User: The target is the Tat pathway signal sequence domain protein from Thiocapsa.

Target sequence: MNHRNLMQALLLLSIGTFTGIGSAQEIKLELNKMEPQPETKACRAYLVFDNSAGPAIEALQLDLILFDQAGVIVRRLAVDTAPLRAAKTTVKLFDIPVLDCADIRRILINEVLECRDAEGPQTDCIERLTLSTRAETQLVK

Starting antibody Fv: VH: QVQLVQSGAEVKKPGASVKVSCKAFGYTFTDSQLHWVRQAPGQGLEWVGWIMIPDGLRNYAQKFQGRVTMTRDTSISTAYMELSRLRSDDTAVYYCARLDPKKTAFDIWGQGTMVTVSS VL: DIQMTQSPSSVSASVGDRVTIACRASESIDKDLNWYQQRPGKAPQLLIYAADKLESGVPSRFSGSGSGTDFTLTINSLQPEDFATYYCQQYDSEPLTFGGGTKLEIK

The predicted pose of the binder on its target:
Amino acid sequence: MNHRNLMQALLLLSIGTFTGIGSAQEIKLELNKMEPQPETKACRAYLVFDNSAGPAIEALQLDLILFDQAGVIVRRLAVDTAPLRAAKTTVKLFDIPVLDCADIRRILINEVLECRDAEGPQTDCIERLTLSTRAETQLVK
Amino acid sequence: QVQLVQSGAEVKKPGASVKVSCKAFGYTFTDSQLHWVRQAPGQGLEWVGWIMIPDGLRNYAQKFQGRVTMTRDTSISTAYMELSRLRSDDTAVYYCARLDPKKTAFDIWGQGTMVTVSS
Amino acid sequence: DIQMTQSPSSVSASVGDRVTIACRASESIDKDLNWYQQRPGKAPQLLIYAADKLESGVPSRFSGSGSGTDFTLTINSLQPEDFATYYCQQYDSEPLTFGGGTKLEIK
Repeated sequence: MNHRNLMQALLLLSIGTFTGIGSAQEIKLELNKMEPQPETKACRAYLVFDNSAGPAIEALQLDLILFDQAGVIVRRLAVDTAPLRAAKTTVKLFDIPVLDCADIRRILINEVLECRDAEGPQTDCIERLTLSTRAETQLVK
Repeated sequence: QVQLVQSGAEVKKPGASVKVSCKAFGYTFTDSQLHWVRQAPGQGLEWVGWIMIPDGLRNYAQKFQGRVTMTRDTSISTAYMELSRLRSDDTAVYYCARLDPKKTAFDIWGQGTMVTVSS
Repeated sequence: DIQMTQSPSSVSASVGDRVTIACRASESIDKDLNWYQQRPGKAPQLLIYAADKLESGVPSRFSGSGSGTDFTLTINSLQPEDFATYYCQQYDSEPLTFGGGTKLEIK
């Protein structure tokens, strides 16, 4: 083994040092509006997904826990929010039956029940979610 | 004309799973909310949960959380309820029912599916 | 959970009789109450919604009343086809709950 090959091996080992730059495949989820539906006594939630940073999402099932103004759990829901195309903002809306919008203080994304992108099943989708709200209702994970 | 038609009776052993189908006829399936309600032999009615057909939003009674999954296939106007880790006290007739959102009432019921869980 | 208590659990009556079935909620449900009829071996059928509104096609001998916690289903001039089990059901909050049923039998 010559010195040139040994020096290249040592340089490869030193280059392997972590530089601390990672890439997040962020999904921005905004609770945009909570709109009463008086004819059906439902509350319409508007969710805005900004998927500009990562791959298309083929499945995204969220386990939601809803809290009232006193902080007591009043509903637990599962929802399908995919597909989310890459490099696109998508609006998803859902009617939550028999619940006044004003009675929903907070929505917790308790768990991601399924997450799949073009590479297959993913286990980090809760970490990819960045939450915000324009409504009085809080959105948290 | 408007009806819900369910899959046939099932006999299962404890620990198994069952998947009951509910096919809609004569109305716009994709605009509806379906509920599942069960009735043990000689007993009353017990709510299992619901699914919103257009978006898959769904909620289950606490006692079924973790054991029930409600799904739909809009291409064949069919909803499903799957119940896993079956026990003998899951023996019941399982009904699907359409909710009329203006009445907040079950205006159309399937014929029921008997699920028997025995060793 | 809102508990629904029906009384009586069964009643024997004759054709032509007037029957009253009671349903009590464990807390106020306003008028968020439905009544269903279930004939032997059949699925339930909607009779009354919103406590007192008659479903289309249901005979006028059926009526519902009540608000808050106390509700009544009344059947005037019983007919042979009315011998069935009757359930109340609340939709004020989840879980949706049913009364235990009232079986109406021919005397």

Model: All structures and outcomes here are computed predictions, untested by experiment.

User: With each chain numbered sequentially, the first trial is light-chain L96→Y. Does it help or hurt?

Model: Neither, by prediction. The leucine in CDR-L3 has no consistent contact with the target, and the larger tyrosine only grazes target V98. That extra reach seems to add little, so the starting design stays.

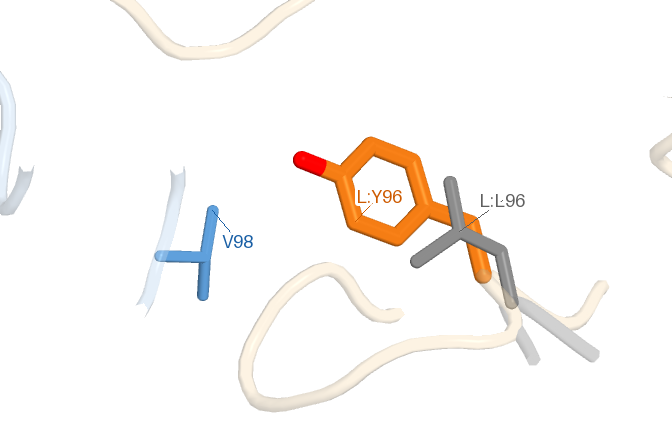
Light-chain L96→Y beside target V98, with the old side chain gray, the new one orange and the target blue. In every panel, a dashed line is a polar contact in that particular model; the text counts only contacts that most of the models share.

User: Rank heavy-chain L57→I, R58→S and N59→H together against the best design so far. Which binds more strongly?

Model: The best design so far is predicted to bind far more strongly. In its CDR-H2, L57 rests against target L77, V79 and F94, and N59 also meets target L77. Heavy-chain R58 hydrogen-bonds to target Q61, pairs backbones with A78 and forms a salt bridge with D80. The variant cannot be placed reliably and is dropped. Losing the arginine's charge and reach is a plausible cause, but this trial cannot separate the mutations.

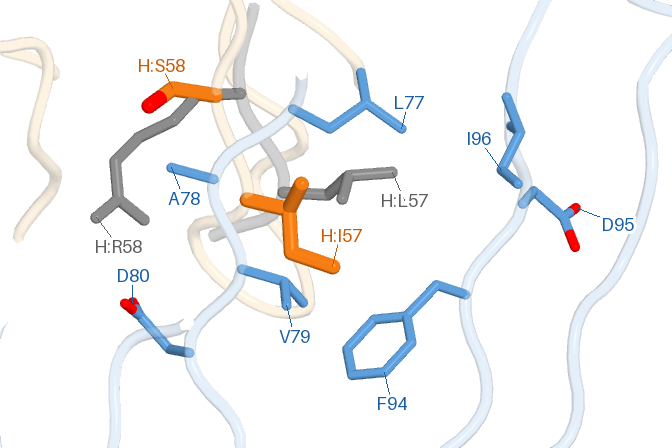
Heavy-chain L57→I and R58→S, overlaid on the earlier design's pose, near target L77, A78, V79, D80 and F94.

User: How would you rate light-chain D92→L for binding?

Model: Harmful, the prediction says. Both side chains at this CDR-L3 position merely brush target V98, while elsewhere heavy-chain M52 loses its contact with target P97. The local contacts do not explain the decline. Aspartate stays.

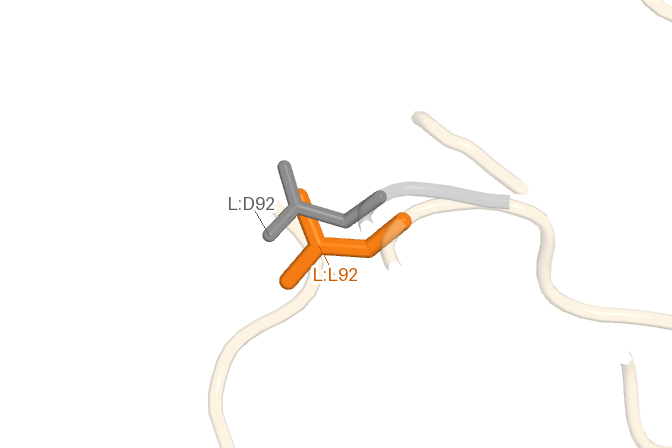
Light-chain D92→L, with no target residue near enough to show.

User: Is binding worse or better with heavy-chain R58→K?

Model: Far worse, as modelled. Lysine keeps the positive charge, yet no dependable binding arrangement emerges. Arginine's broad guanidinium group can donate hydrogen bonds in several directions, which may let it serve target Q61 and D80 together as lysine cannot. Arginine is retained.

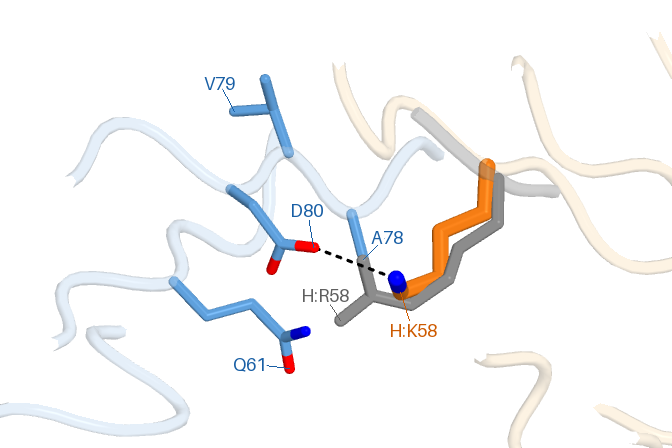
Heavy-chain R58→K with target Q61, A78, V79 and D80.

User: Does the antibody bind better with heavy-chain M52→L?

Model: No, it is predicted to bind much worse. The CDR-H2 methionine lies against target P97, whereas the leucine variant has no trustworthy placement. Both residues are hydrophobic, so shape may matter here, though the contacts do not show how. The mutation is discarded.

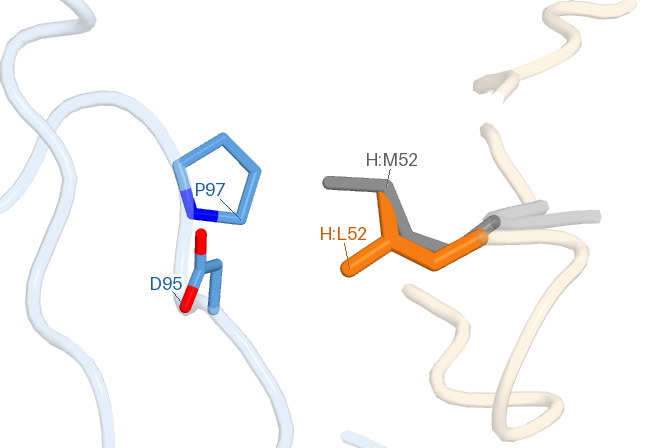
Heavy-chain M52→L with target D95 and P97.

User: Does heavy-chain D55→Q help or hurt?

Model: It hurts predicted binding badly. The CDR-H2 aspartate sits against target F94, and with glutamine the complex becomes uncertain. Glutamine is longer and uncharged, but the aspartate has no salt bridge with the target to lose, so the cause is unclear. The starting design remains the best so far.

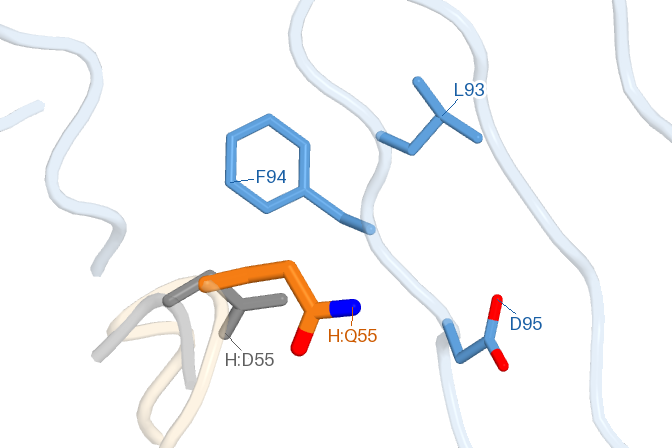
Heavy-chain D55→Q with target L93, F94 and D95.

User: Which binds more strongly, the best design so far or a variant with heavy-chain M52→I, I53→P and D55→Y?

Model: The variant is predicted to be stronger. Isoleucine keeps the methionine's contact with target P97, and neither residue at heavy-chain position 53 steadily touches the target. Where the aspartate meets target F94, the tyrosine lies against K92 and L93 and makes a backbone-to-backbone hydrogen bond with D80. Heavy-chain Q33, in CDR-H1, also gains contact with target P97.

The aromatic ring may cover more of the target's strands, and proline may stiffen the loop, but no single mutation can take the credit. All three are carried forward.

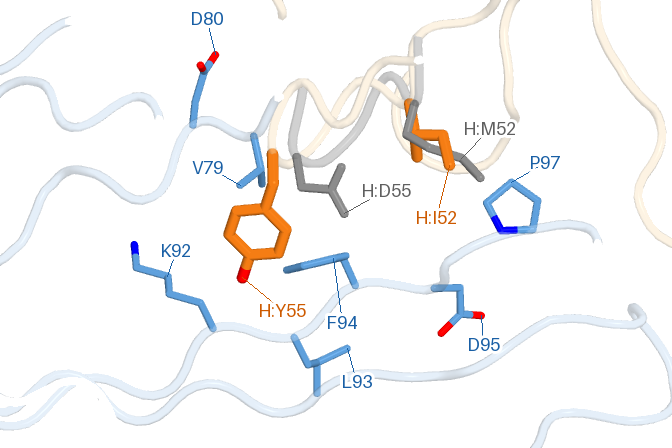
Heavy-chain D55→Y and M52→I with target D80, K92, L93, F94 and P97.

User: How does heavy-chain P101→N rate as a change to binding?

Model: Most likely beneficial, going by the prediction. The CDR-H3 proline now only skims target T40, and asparagine skims both E39 and T40 in that helix. A polar amide or a freer backbone might suit this polar patch, although such faint contacts hardly explain the gain. The mutation is kept.

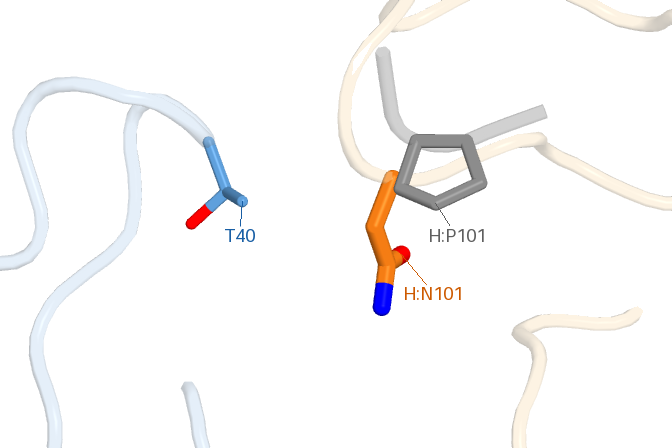
Heavy-chain P101→N with target T40.

User: Is binding worse or better with heavy-chain W50→R, G56→K and L57→Y?

Model: Much worse in the prediction. Beforehand, heavy-chain W50 covers target L77 and P97, and heavy-chain L57 nestles among target L77, V79, F94 and I96. The glycine passes lightly along target A78, V79 and D80. The variant finds no convincing position. Adding charge and bulk against this largely hydrophobic surface probably spoils the fit, though each mutation's share is unknown. None is kept.

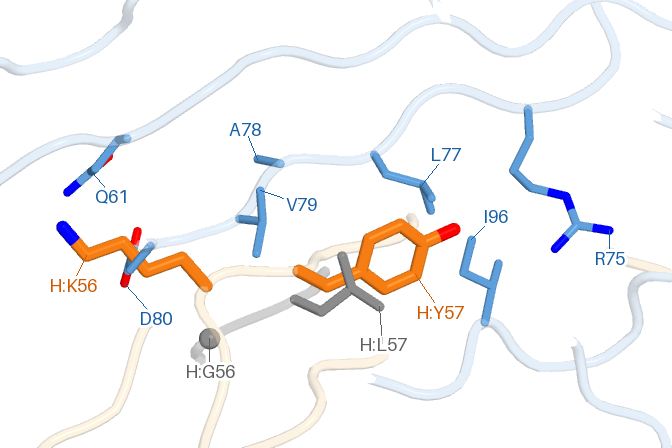
Heavy-chain L57→Y and G56→K, overlaid on the earlier design's pose, near target L77, A78, V79, D80 and I96.

User: Does the antibody bind better with heavy-chain I52→Y?

Model: No, computed binding is far worse. Isoleucine fits against target P97, while the tyrosine variant cannot be positioned with any certainty. The ring may crowd the site, but leucine also fares badly here, so size alone is unlikely to be the explanation. Isoleucine stays.

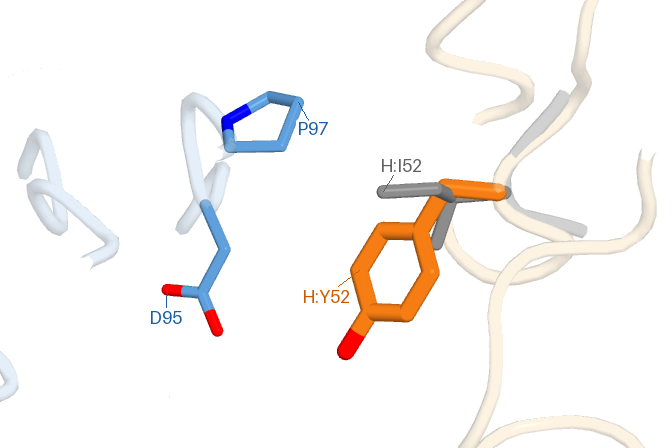
Heavy-chain I52→Y with target D95 and P97.

User: Does light-chain Y91→T help or hurt?

Model: It is predicted to hurt greatly. The CDR-L3 tyrosine spans target K41 and V98, whereas the short threonine scarcely reaches V98. Packing is also lost between light-chain D32 and target K41, light-chain E94 and target R75, and heavy-chain L57 and target I96. This suggests that the ring helps seat both chains, and it is retained.

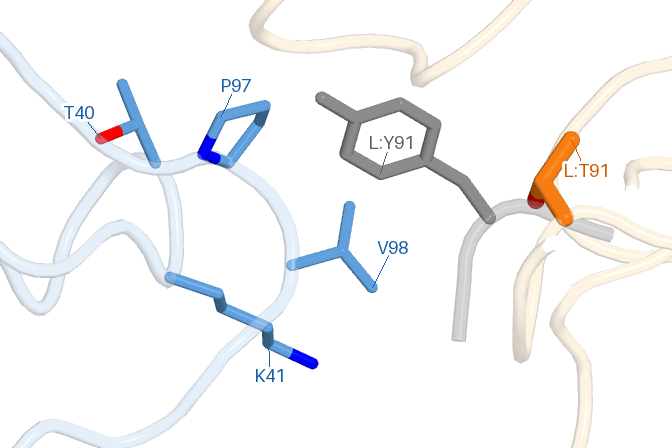
Light-chain Y91→T with target T40, K41, P97 and V98.

User: Rank heavy-chain T104→L against the best design so far. Which binds more strongly?

Model: The variant, according to the prediction. The CDR-H3 threonine contacts target T40, while leucine extends across T40 and K41. Its larger nonpolar surface probably suits the methyl group and hydrocarbon stem of those target residues. The gain comes despite a lost salt bridge between heavy-chain K102 and target E39, and the leucine is carried forward.

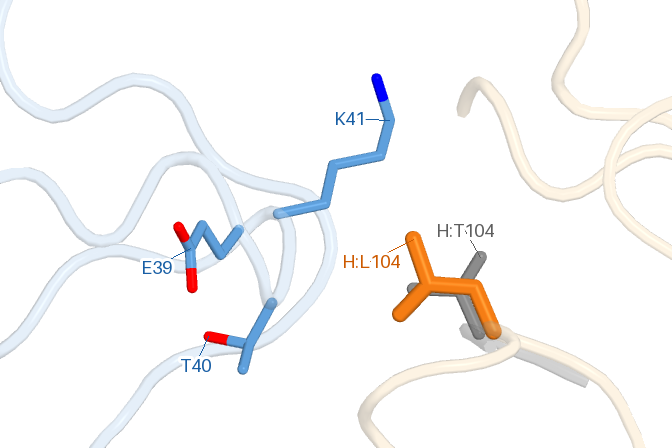
Heavy-chain T104→L with target E39, T40 and K41.

User: How would you rate heavy-chain R58→F?

Model: Very harmful to predicted binding. Phenylalanine offers bulk but cannot reproduce the arginine's hydrogen bond to target Q61 or its salt bridge with D80, and no reliable complex results. Together with the lysine trial, this points to a need for both arginine's charge and its geometry. Arginine stays.

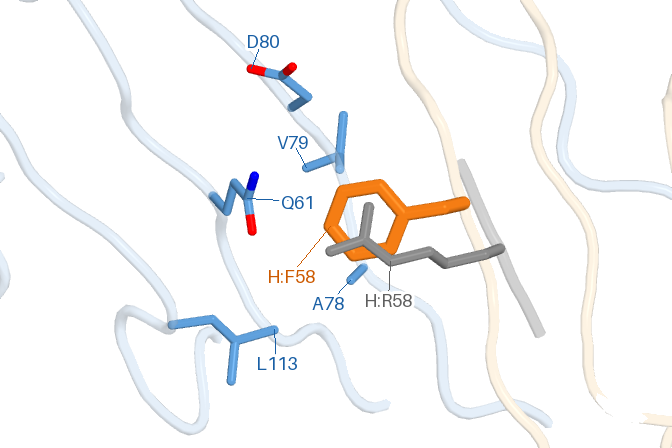
Heavy-chain R58→F with target Q61, A78, V79, D80 and L113.

User: Is binding worse or better with heavy-chain I52→Q, Y55→N and N101→P?

Model: Neither; it is expected to be about the same. Glutamine trades contact with target P97 for a hydrogen bond to the backbone of D95. The new asparagine keeps the backbone bond with target D80 but gives up the tyrosine's packing, by now against K92 and F94. Heavy-chain position 101 brushes target E39 and T40 either way. Heavy-chain Q33 also loses target P97, and heavy-chain L57 loses target I96. The new hydrogen bond may offset these losses, but the effects cannot be separated. The best design so far is unchanged.

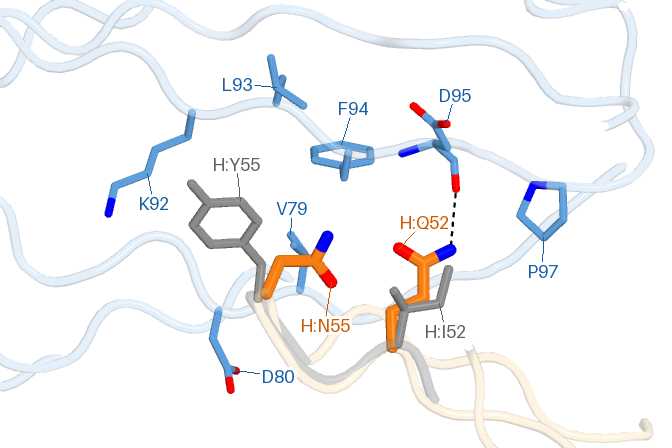
Heavy-chain Y55→N and I52→Q with target D80, K92, F94, D95 and P97.

User: Does the antibody bind better with light-chain D92→E?

Model: No, modelled binding is about the same. In the best design so far, this aspartate forms a salt bridge with target K41, and glutamate preserves it. The flexible lysine can probably accommodate either length of acid. The pairing might also bear on leucine's poorer result, although the bridge is not seen in that earlier trial. Aspartate stays.

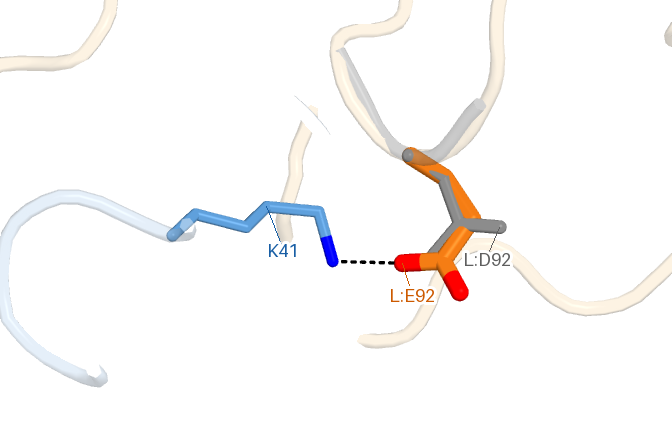
Light-chain D92→E with target K41.

User: Which design is best overall, and what does this target want from a binder?

Model: The best carries heavy-chain M52→I, I53→P, D55→Y, P101→N and T104→L, with the light chain unchanged. It is predicted to bind far better than the start, with a confidently modelled interface.

Final design: VH: QVQLVQSGAEVKKPGASVKVSCKAFGYTFTDSQLHWVRQAPGQGLEWVGWIIPPYGLRNYAQKFQGRVTMTRDTSISTAYMELSRLRSDDTAVYYCARLDNKKLAFDIWGQGTMVTVSS VL: DIQMTQSPSSVSASVGDRVTIACRASESIDKDLNWYQQRPGKAPQLLIYAADKLESGVPSRFSGSGSGTDFTLTINSLQPEDFATYYCQQYDSEPLTFGGGTKLEIK

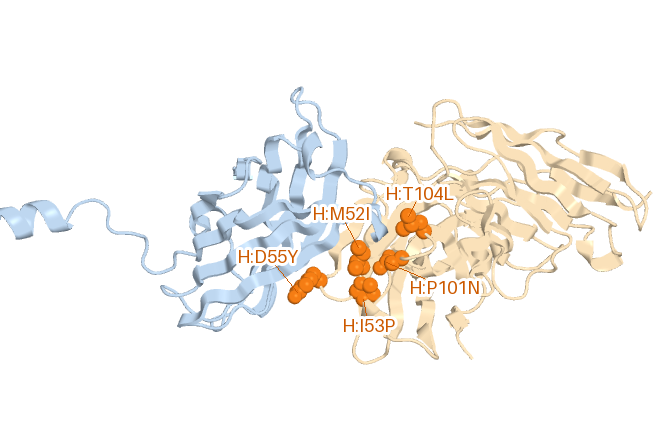
The whole final complex, with the target pale blue, the binder pale orange and side chains that differ from the start as orange spheres.

The predictions favor a CDR-H2 that lies along the target's strands and pairs with the backbone of target A78 and D80. They favor arginine at heavy-chain 58 for target Q61 and D80, alongside hydrophobic heavy-chain W50, I52 and L57 over target L77, V79, I96 and P97. Heavy-chain I52, P53 and Y55 are supported as a set, and glutamine at 52 with asparagine at 55 is tolerated in one combination.

Around target T40 and K41, they favor asparagine at heavy-chain 101, leucine at heavy-chain 104, tyrosine at light-chain 91 and either acid at light-chain 92.

They argue against replacing heavy-chain R58, even with lysine, shrinking light-chain Y91 to threonine, or putting leucine at light-chain 92. They also disfavor lone changes to leucine or tyrosine at heavy-chain 52 or glutamine at heavy-chain 55, and the combination of added charge and bulk over the target's hydrophobic patch.